Designing a minibinder against RsfS

A tryptophan on a beta strand marks this site on the ribosomal silencing factor RsfS from Eubacteriales. Helical phenylalanines and leucines lie on one side of it, acidic residues on the other. Every structure and effect here comes from computational prediction, not measurement.

Target sequence: MVDKKILDLATQIAGILEEKKAQDVRIFRVADRTVIADYFVIATGTSSTHVKALTDEVEFKLGEEGKYPTHSEGYDHAGWIVLDYDSILVHVFQKDSREFFKLEKLWADAEEIKSHMDAKKEGNGK

Starting binder, 65 residues: MKSPSERFEEERKRKVKEAREALAKAEPSEETERMKKIVEMAKNGDDRIIALVLLLLLEKWLEKQ

Co-folded model of the target and the binder:
């Protein structure tokens, strides 16, 4: 019950990012790998301005539902912004930072949640 | 029962030390140069969540050494 609610929230965040034209939005379940969160939501923006706009939109939309991050980091540089929603860490990277840190490679496809984009992504490759 | 802050500080110290020792023994490569930069960011960063995530990267790299 609680884990499904957290996954639903992570999926909602991914949807907000996709709607705002974020690139390569992915969700990873990390609860059995670390204590810092249950899920990572990772996305790429095309510029520092886009990265900031993506995180602002997540905060705006969730704020309309009374949900606020307990902490955020990286906004000034905007190469990698983190929004901390307790059980969910939202990571928005510029492309070169995403490629340098390679964060998503920590978790192979076996731990990735793909349901939020199955129809669109799978259709494009098949 | 330790708080997330206390666990963070313990993990940061341990992982940074372990990674630096492994890098001192590793052969130079593009990957080891990348990991050296990540270690310094994890050690010195004021962004605590980013530092925690960098420690996850270091931990995974150490498992492969």
């Amino acid at each position: 019950m609680v884990d499904k609610k957290i996954l639903d929230l992570a999926t909602q965040i991914a949807g907000i990012l996709e709607e705002k034209k974020a690139q390569d939005v992915r969700i990873f379940r990390v609860a059995d790998r670390t204590v810092i969160a249950d899920y990572f939501v990772i996305a790429t923006g095309t510029s520092s301005t886009h990265v900031k706009a993506l995180t602002d939109e997540v905060e705006f939309k969730l704020g309309e539902e009374g949900k606020y991050p307990t902490h955020s980091e990286g906004y000034d540089h905007a190469g990698w912004i983190v929004l901390d929603y307790d059980s969910i860490l939202v990571h928005v990277f510029q492309k070169d930072s995403r490629e340098f840190f390679k964060l998503e490679k920590l978790w192979a496809d076996a731990e990735e949640i793909k349901s939020h984009m199955d129809a669109k992504k799978e259709g494009n490759g098949k | 029962m330790k708080s997330p802050s206390e666990r963070f500080e313990e993990e940061r110290k341990r992982k940074v030390k372990e990674a630096r020792e492994a890098l001192a023994k590793a052969e130079p490569s593009e990957e080891t140069e990348r990991m050296k930069k990540i270690v310094e960011m994890a050690k010195n960063g004021d962004d605590r969540i980013i530092a925690l995530v960098l420690l996850l990267l270091l931990e995974k790299w150490l498992e492969k050494q």

The binder lays its third helix across the target's Ile36, Phe40 and Trp80, while its second helix meets Phe100 and Phe101. Each mutant is built on and compared with the template, the best design so far.

Q: Is the mutant with aspartate in place of Leu56 a better binder than the template?

A: No, they are predicted to be on par, so the template stays. Leucine rests against the target's Thr34; aspartate hydrogen-bonds to it and touches Trp107. The binder's Ile49 meanwhile loses His71, Val82 and Asp84, perhaps offsetting those gains.

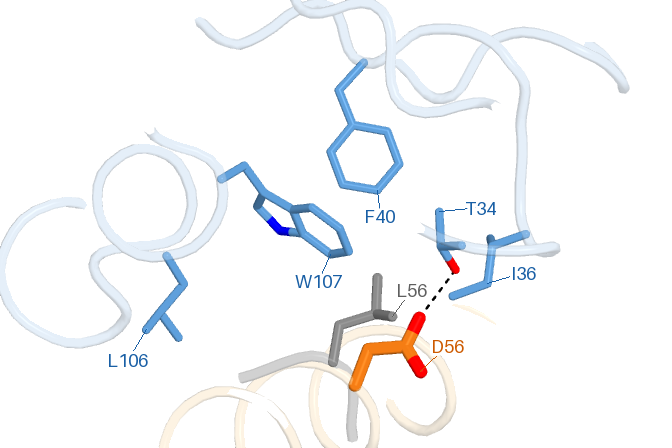
Aspartate in place of Leu56 near the target's Thr34 and Trp107, with the old side chain gray, the new one orange and target residues blue. Dashes in these pictures mark polar contacts in a single prediction; the description keeps to bonds found in a majority of the models.

Q: Do aspartates in place of Arg34 and Arg48, with phenylalanine in place of Val53, improve affinity?

A: No, predicted affinity drops sharply, and no reliable pose emerges. In the template, Arg34 hydrogen-bonds to the target's backbone at Phe100 and Phe101, Arg48's backbone bonds to Glu73, and Val53 nestles against Phe40, Trp80 and Leu103. Charge reversal or crowding could be responsible.

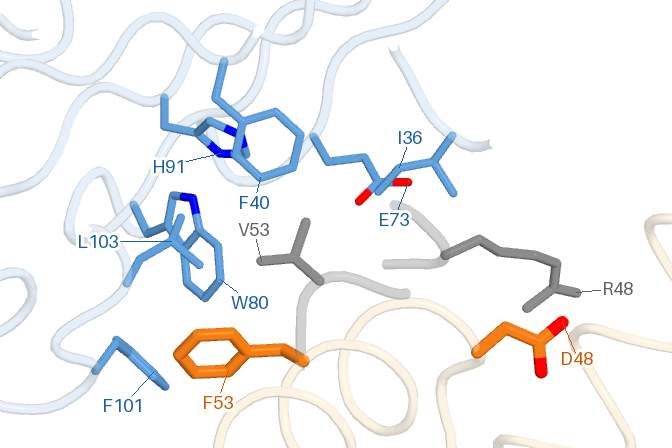
Phenylalanine in place of Val53 and aspartate in place of Arg48, laid onto the earlier pose near the target's Phe40, Glu73 and Trp80.

Q: Is valine in place of Leu54 a gain, a loss or neutral for binding?

A: A predicted loss, with the pose uncertain. Leucine reaches the target's Trp80 and Phe101, and valine is probably too short to fit snugly against those rings.

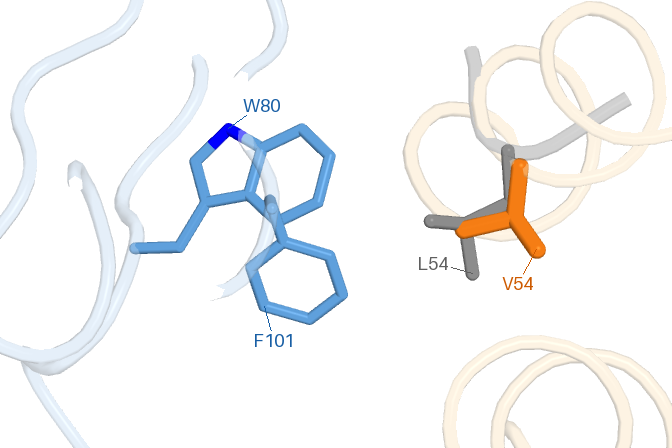
Valine in place of Leu54 beside the target's Trp80 and Phe101.

Q: Do leucine in place of Ile50, isoleucine in place of Leu52 and phenylalanine in place of Leu54 improve recognition?

A: No, predicted recognition worsens greatly, leaving no dependable pose. Ile50 originally lies against the target's Trp80 and Val82, Leu52 against Ile36, and Leu54 against Trp80 and Phe101. All remain hydrophobic, suggesting that shape matters, though no single mutation can be blamed.

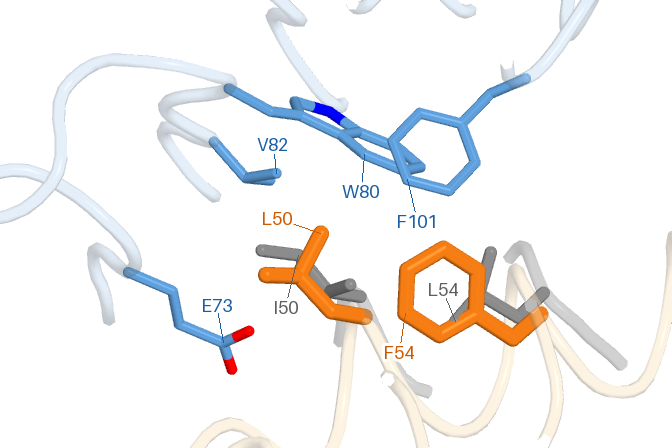
Leucine in place of Ile50 and phenylalanine in place of Leu54 near the target's Trp80, Val82 and Phe101.

Q: Does tyrosine in place of Arg34 make the binder hold the target better?

A: No, it is expected to bind worse, and its placement is unclear. Arginine lies along the target's Phe100 and Lys102 while donating hydrogen bonds to the backbone, a combination that a rigid ring probably cannot reproduce.

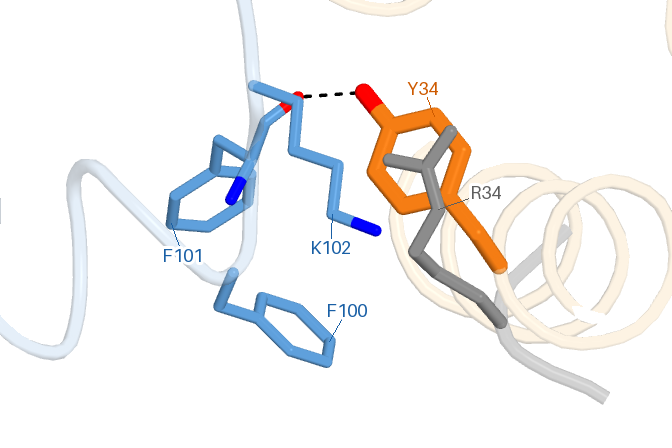
Tyrosine in place of Arg34 beside the target's Phe100, Phe101 and Lys102.

Q: How do leucines in place of Arg34 and Met41, with tryptophan in place of Lys60, look for binding?

A: Very poor: predicted binding deteriorates steeply, without a convincing pose. Leucine cannot make Arg34's hydrogen bonds. The other mutations may also disturb Met41's contact with the target's Phe101 and Lys60's with Leu106.

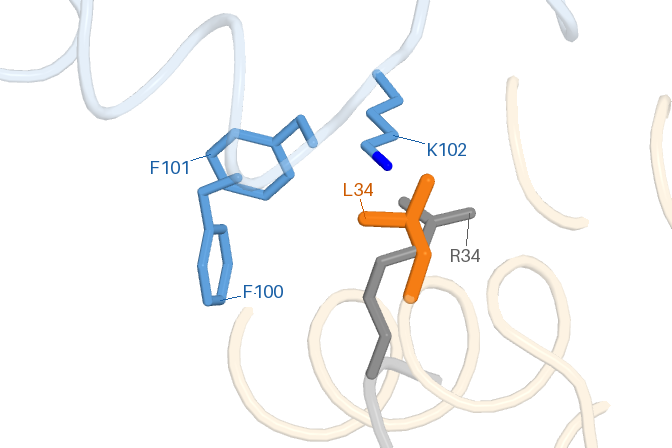
Leucine in place of Arg34 near the target's Phe100, Phe101 and Lys102.

Q: Is the mutant with serine in place of Val53 and phenylalanine in place of Leu57 a better binder?

A: No, it is predicted to be far poorer, with no trustworthy pose. Serine offers little to cover the target's Phe40, Trp80 and Leu103 as Val53 does. Phenylalanine may be too bulky where Leu57 meets Leu103 and Leu106.

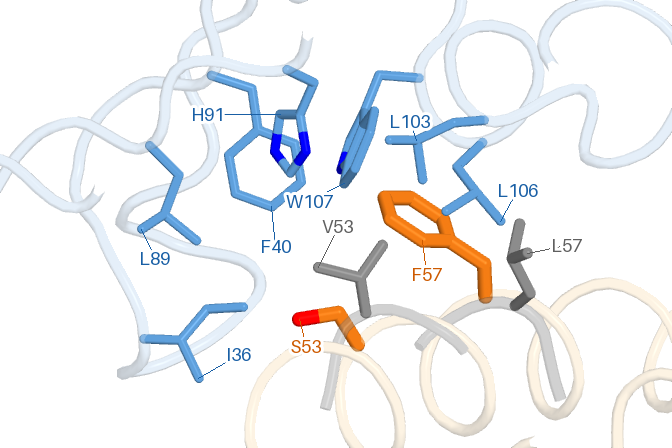
Serine in place of Val53 and phenylalanine in place of Leu57, laid onto the earlier pose near the target's Phe40, Leu103 and Leu106.

Q: Could you tell me whether arginines in place of Lys37 and Ile49 improve affinity?

A: Yes, predicted affinity improves, and this becomes the template. Arg37 keeps lysine's contact with the target's Phe100. Arg49 gives up Val82 but retains His71, Glu73 and Leu89, and turns simple contact with Asp84 into a salt bridge. A positive charge plausibly suits this acidic patch, although neither mutation is tested alone.

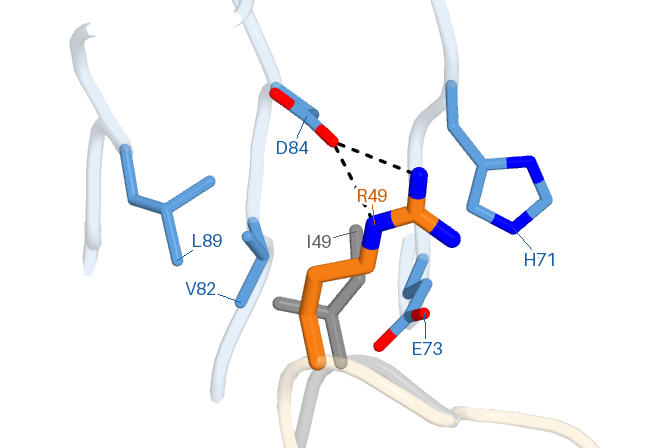
Arginine in place of Ile49 among the target's His71, Glu73, Asp84 and Leu89.

Q: How would you label alanine in place of Arg34: gain, loss or neutral?

A: A large predicted loss, with the pose unresolved. A methyl group can neither bond to the target's Phe100 backbone nor stretch along Phe100 and Lys102, so arginine appears to be an anchor.

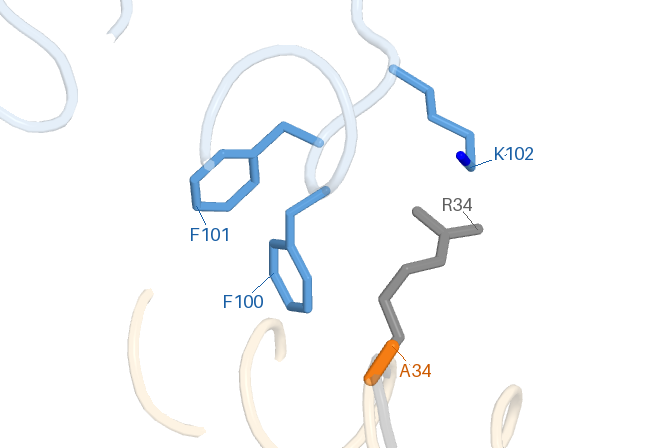
Alanine in place of Arg34, laid onto the earlier pose by the target's Phe100 and Lys102.

Q: Do alanine in place of Arg34, lysine in place of Asn44 and phenylalanine in place of Trp61 confer better recognition?

A: No, computed recognition is much worse, and the pose is again doubtful. Neither Asn44 nor Trp61 steadily touches the target in the template. Losing Arg34 could account for the result, since it does similar damage alone.

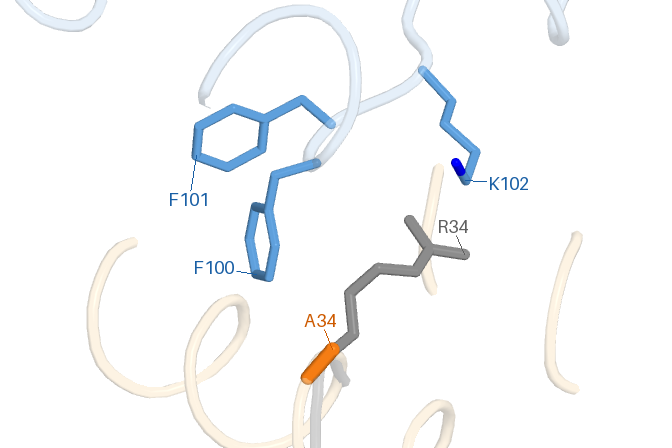
Alanine in place of Arg34, laid onto the earlier pose near the target's Phe100, Phe101 and Lys102.

Q: Do serine in place of Gly45, threonine in place of Val53 and methionine in place of Leu57 make it bind better?

A: Yes, predicted binding goes up greatly, making this the template. Ser45 hydrogen-bonds to the target's Glu73, where glycine has no steady contact, and the binder's Asp47 leaves that like-charged residue. Thr53 keeps Phe40 but releases Trp80 and Leu103. Met57 keeps Leu103 and Leu106 but releases Phe101, which the binder's Arg34 and Arg37 now touch. A better match around Glu73 may help, but the credit belongs to the set.

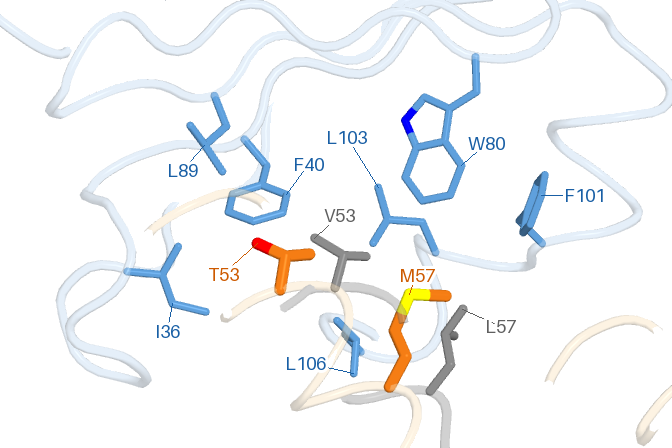
Threonine in place of Val53 and methionine in place of Leu57 near the target's Phe40, Leu103 and Leu106.

Q: How do tyrosine in place of Glu30 and valine in place of Leu54 look?

A: Poor; modelled binding deteriorates. Tyrosine settles against the target's Phe100, which glutamate only grazes, but valine nearly loses leucine's contact with Trp80. Valine is the likelier cause, having already hurt on its own.

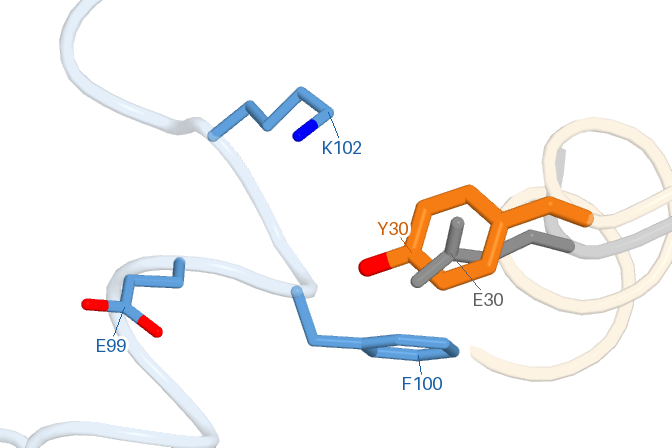
Tyrosine in place of Glu30 near the target's Glu99, Phe100 and Lys102.

Q: Is the version with lysine in place of Asn44 a better binder than the template?

A: Yes, it is predicted to be better, and it takes over as the template. Neither side chain touches the target steadily, so contacts do not explain this. Longer-range attraction to the acidic target is one possibility.

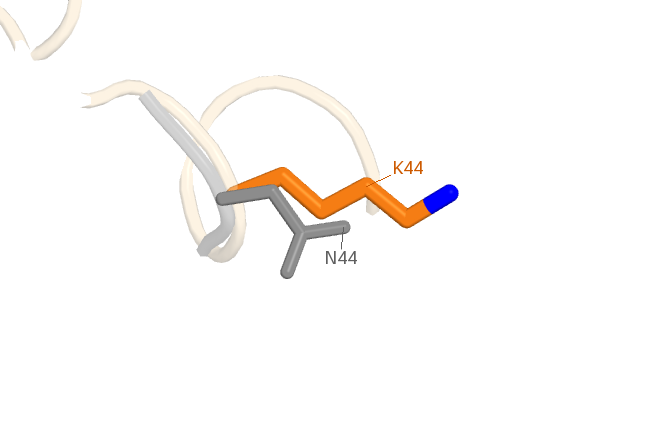
Lysine in place of Asn44, with no target residue close enough to draw.

Q: Does glutamate in place of Arg34 improve affinity?

A: No, predicted affinity falls steeply, and no firm pose is found. Although arginine sits near the target's like-charged Lys102, reversing the charge does not pay. Its Phe100 backbone bond and contacts with Phe100 and Phe101 seem to matter more.

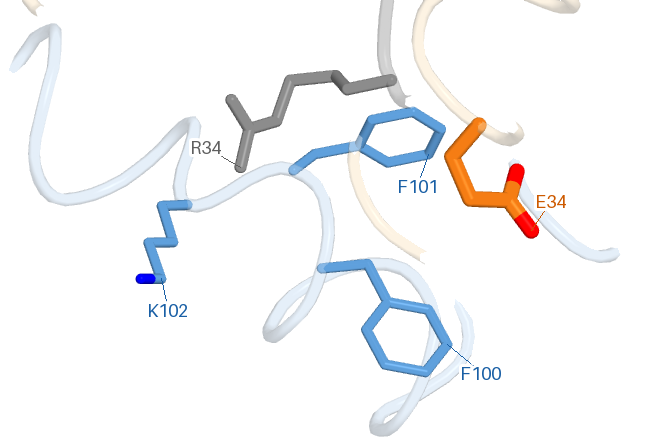
Glutamate in place of Arg34 by the target's Phe100, Phe101 and Lys102.

Q: Aspartate in place of Glu30, arginine in place of Glu33 and glutamate in place of Leu56: gain, loss or neutral?

A: A large predicted loss. Asp30 loses a faint contact with the target's Phe100, while Arg33 only brushes it, as before. Glu56 trades leucine's contact with Leu106 for Ile36 and a hydrogen bond to Thr34. That trade may be costly, but it is not isolated, and aspartate is tolerated here in the starting binder.

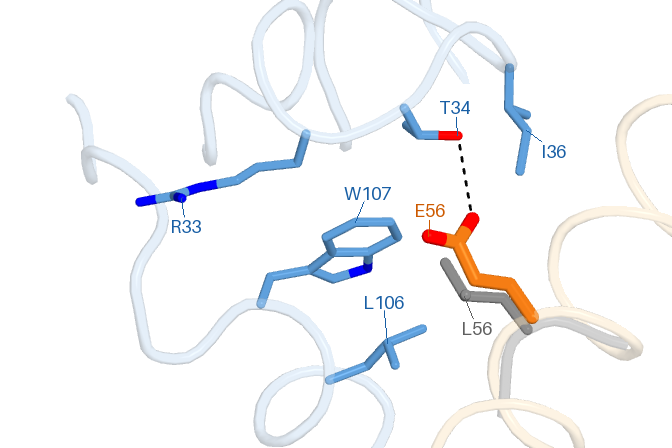
Glutamate in place of Leu56 near the target's Thr34, Ile36 and Leu106.

Q: Do arginine in place of Glu30, threonine in place of Ser45 and valine in place of Ile50 improve recognition?

A: No, predicted recognition worsens. Each keeps its partners on the target: Arg30 skims Phe100, Thr45 bonds to Glu73, and Val50 touches Glu73 and Val82. However, the binder's Asp46 loses its backbone bond to Glu73, and Arg34's bond shifts from Phe100 to Phe101, hinting at poorer seating.

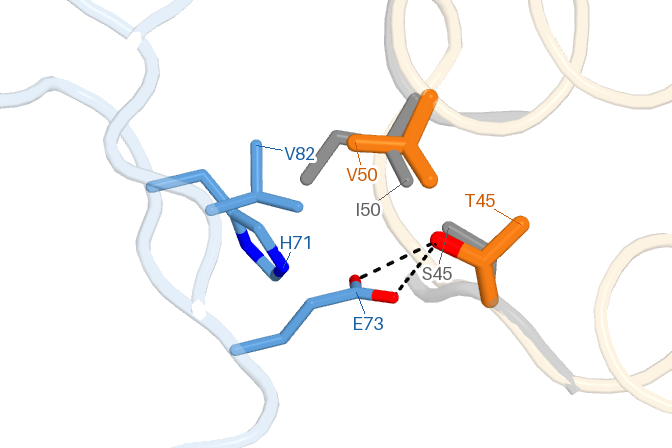
Valine in place of Ile50 and threonine in place of Ser45 near the target's His71, Glu73 and Val82.

Q: Does valine in place of Leu56 make the binder bind better?

A: No, it is expected to bind far worse. Leucine rests on the target's Leu106, whereas valine hardly reaches Leu106 or Ile36. Lost packing may matter in this template, or valine's branching may strain the helix; the earlier aspartate argues against length being the whole story.

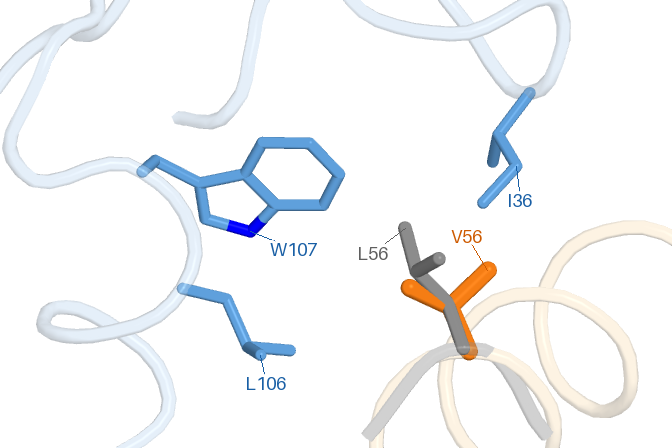
Valine in place of Leu56 near the target's Ile36, Leu106 and Trp107.

The best design carries Arg37, Lys44, Ser45, Arg49, Thr53 and Met57. It is predicted to bind far better than the start, with a confidently modelled interface.

Final binder: MKSPSERFEEERKRKVKEAREALAKAEPSEETERMKRIVEMAKKSDDRRIALTLLLMLEKWLEKQ

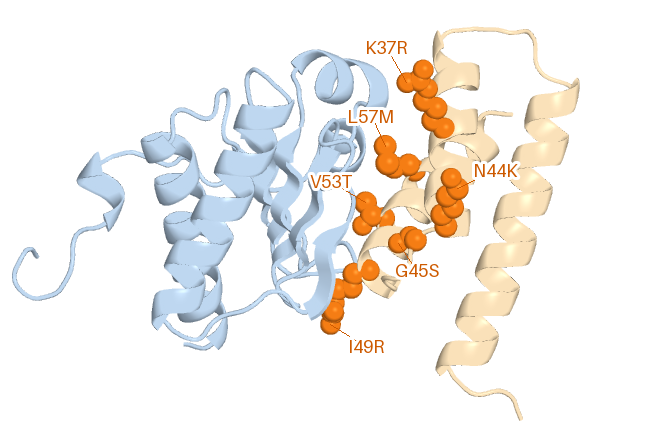
The final complex, with the target pale blue, the binder pale orange and side chains that differ from the start as orange spheres.

The predictions favor arginine at binder position 34, bonding to the target's Phe100 backbone, with Arg37, Ile38 and Met41 helping to cover Phe100 and Phe101. They favor meeting the acidic patch with complementary groups: serine at 45 for Glu73, and arginine at 49, which ends up salt-bridged to Asp84 and Asp86. Lysine at 44 helps without steady contact.

Along the third helix, they favor medium-sized, mostly nonpolar side chains: Ile50 on the target's Val82, Leu52 on Ile36, Thr53 on Phe40, Leu54 on Trp80, and Leu56 and Met57 on Leu106. The clearest things to avoid are replacing Arg34 and putting valine at 54 or 56. Phenylalanine at 53, 54 or 57 also looks unpromising, though it is tested only alongside other mutations.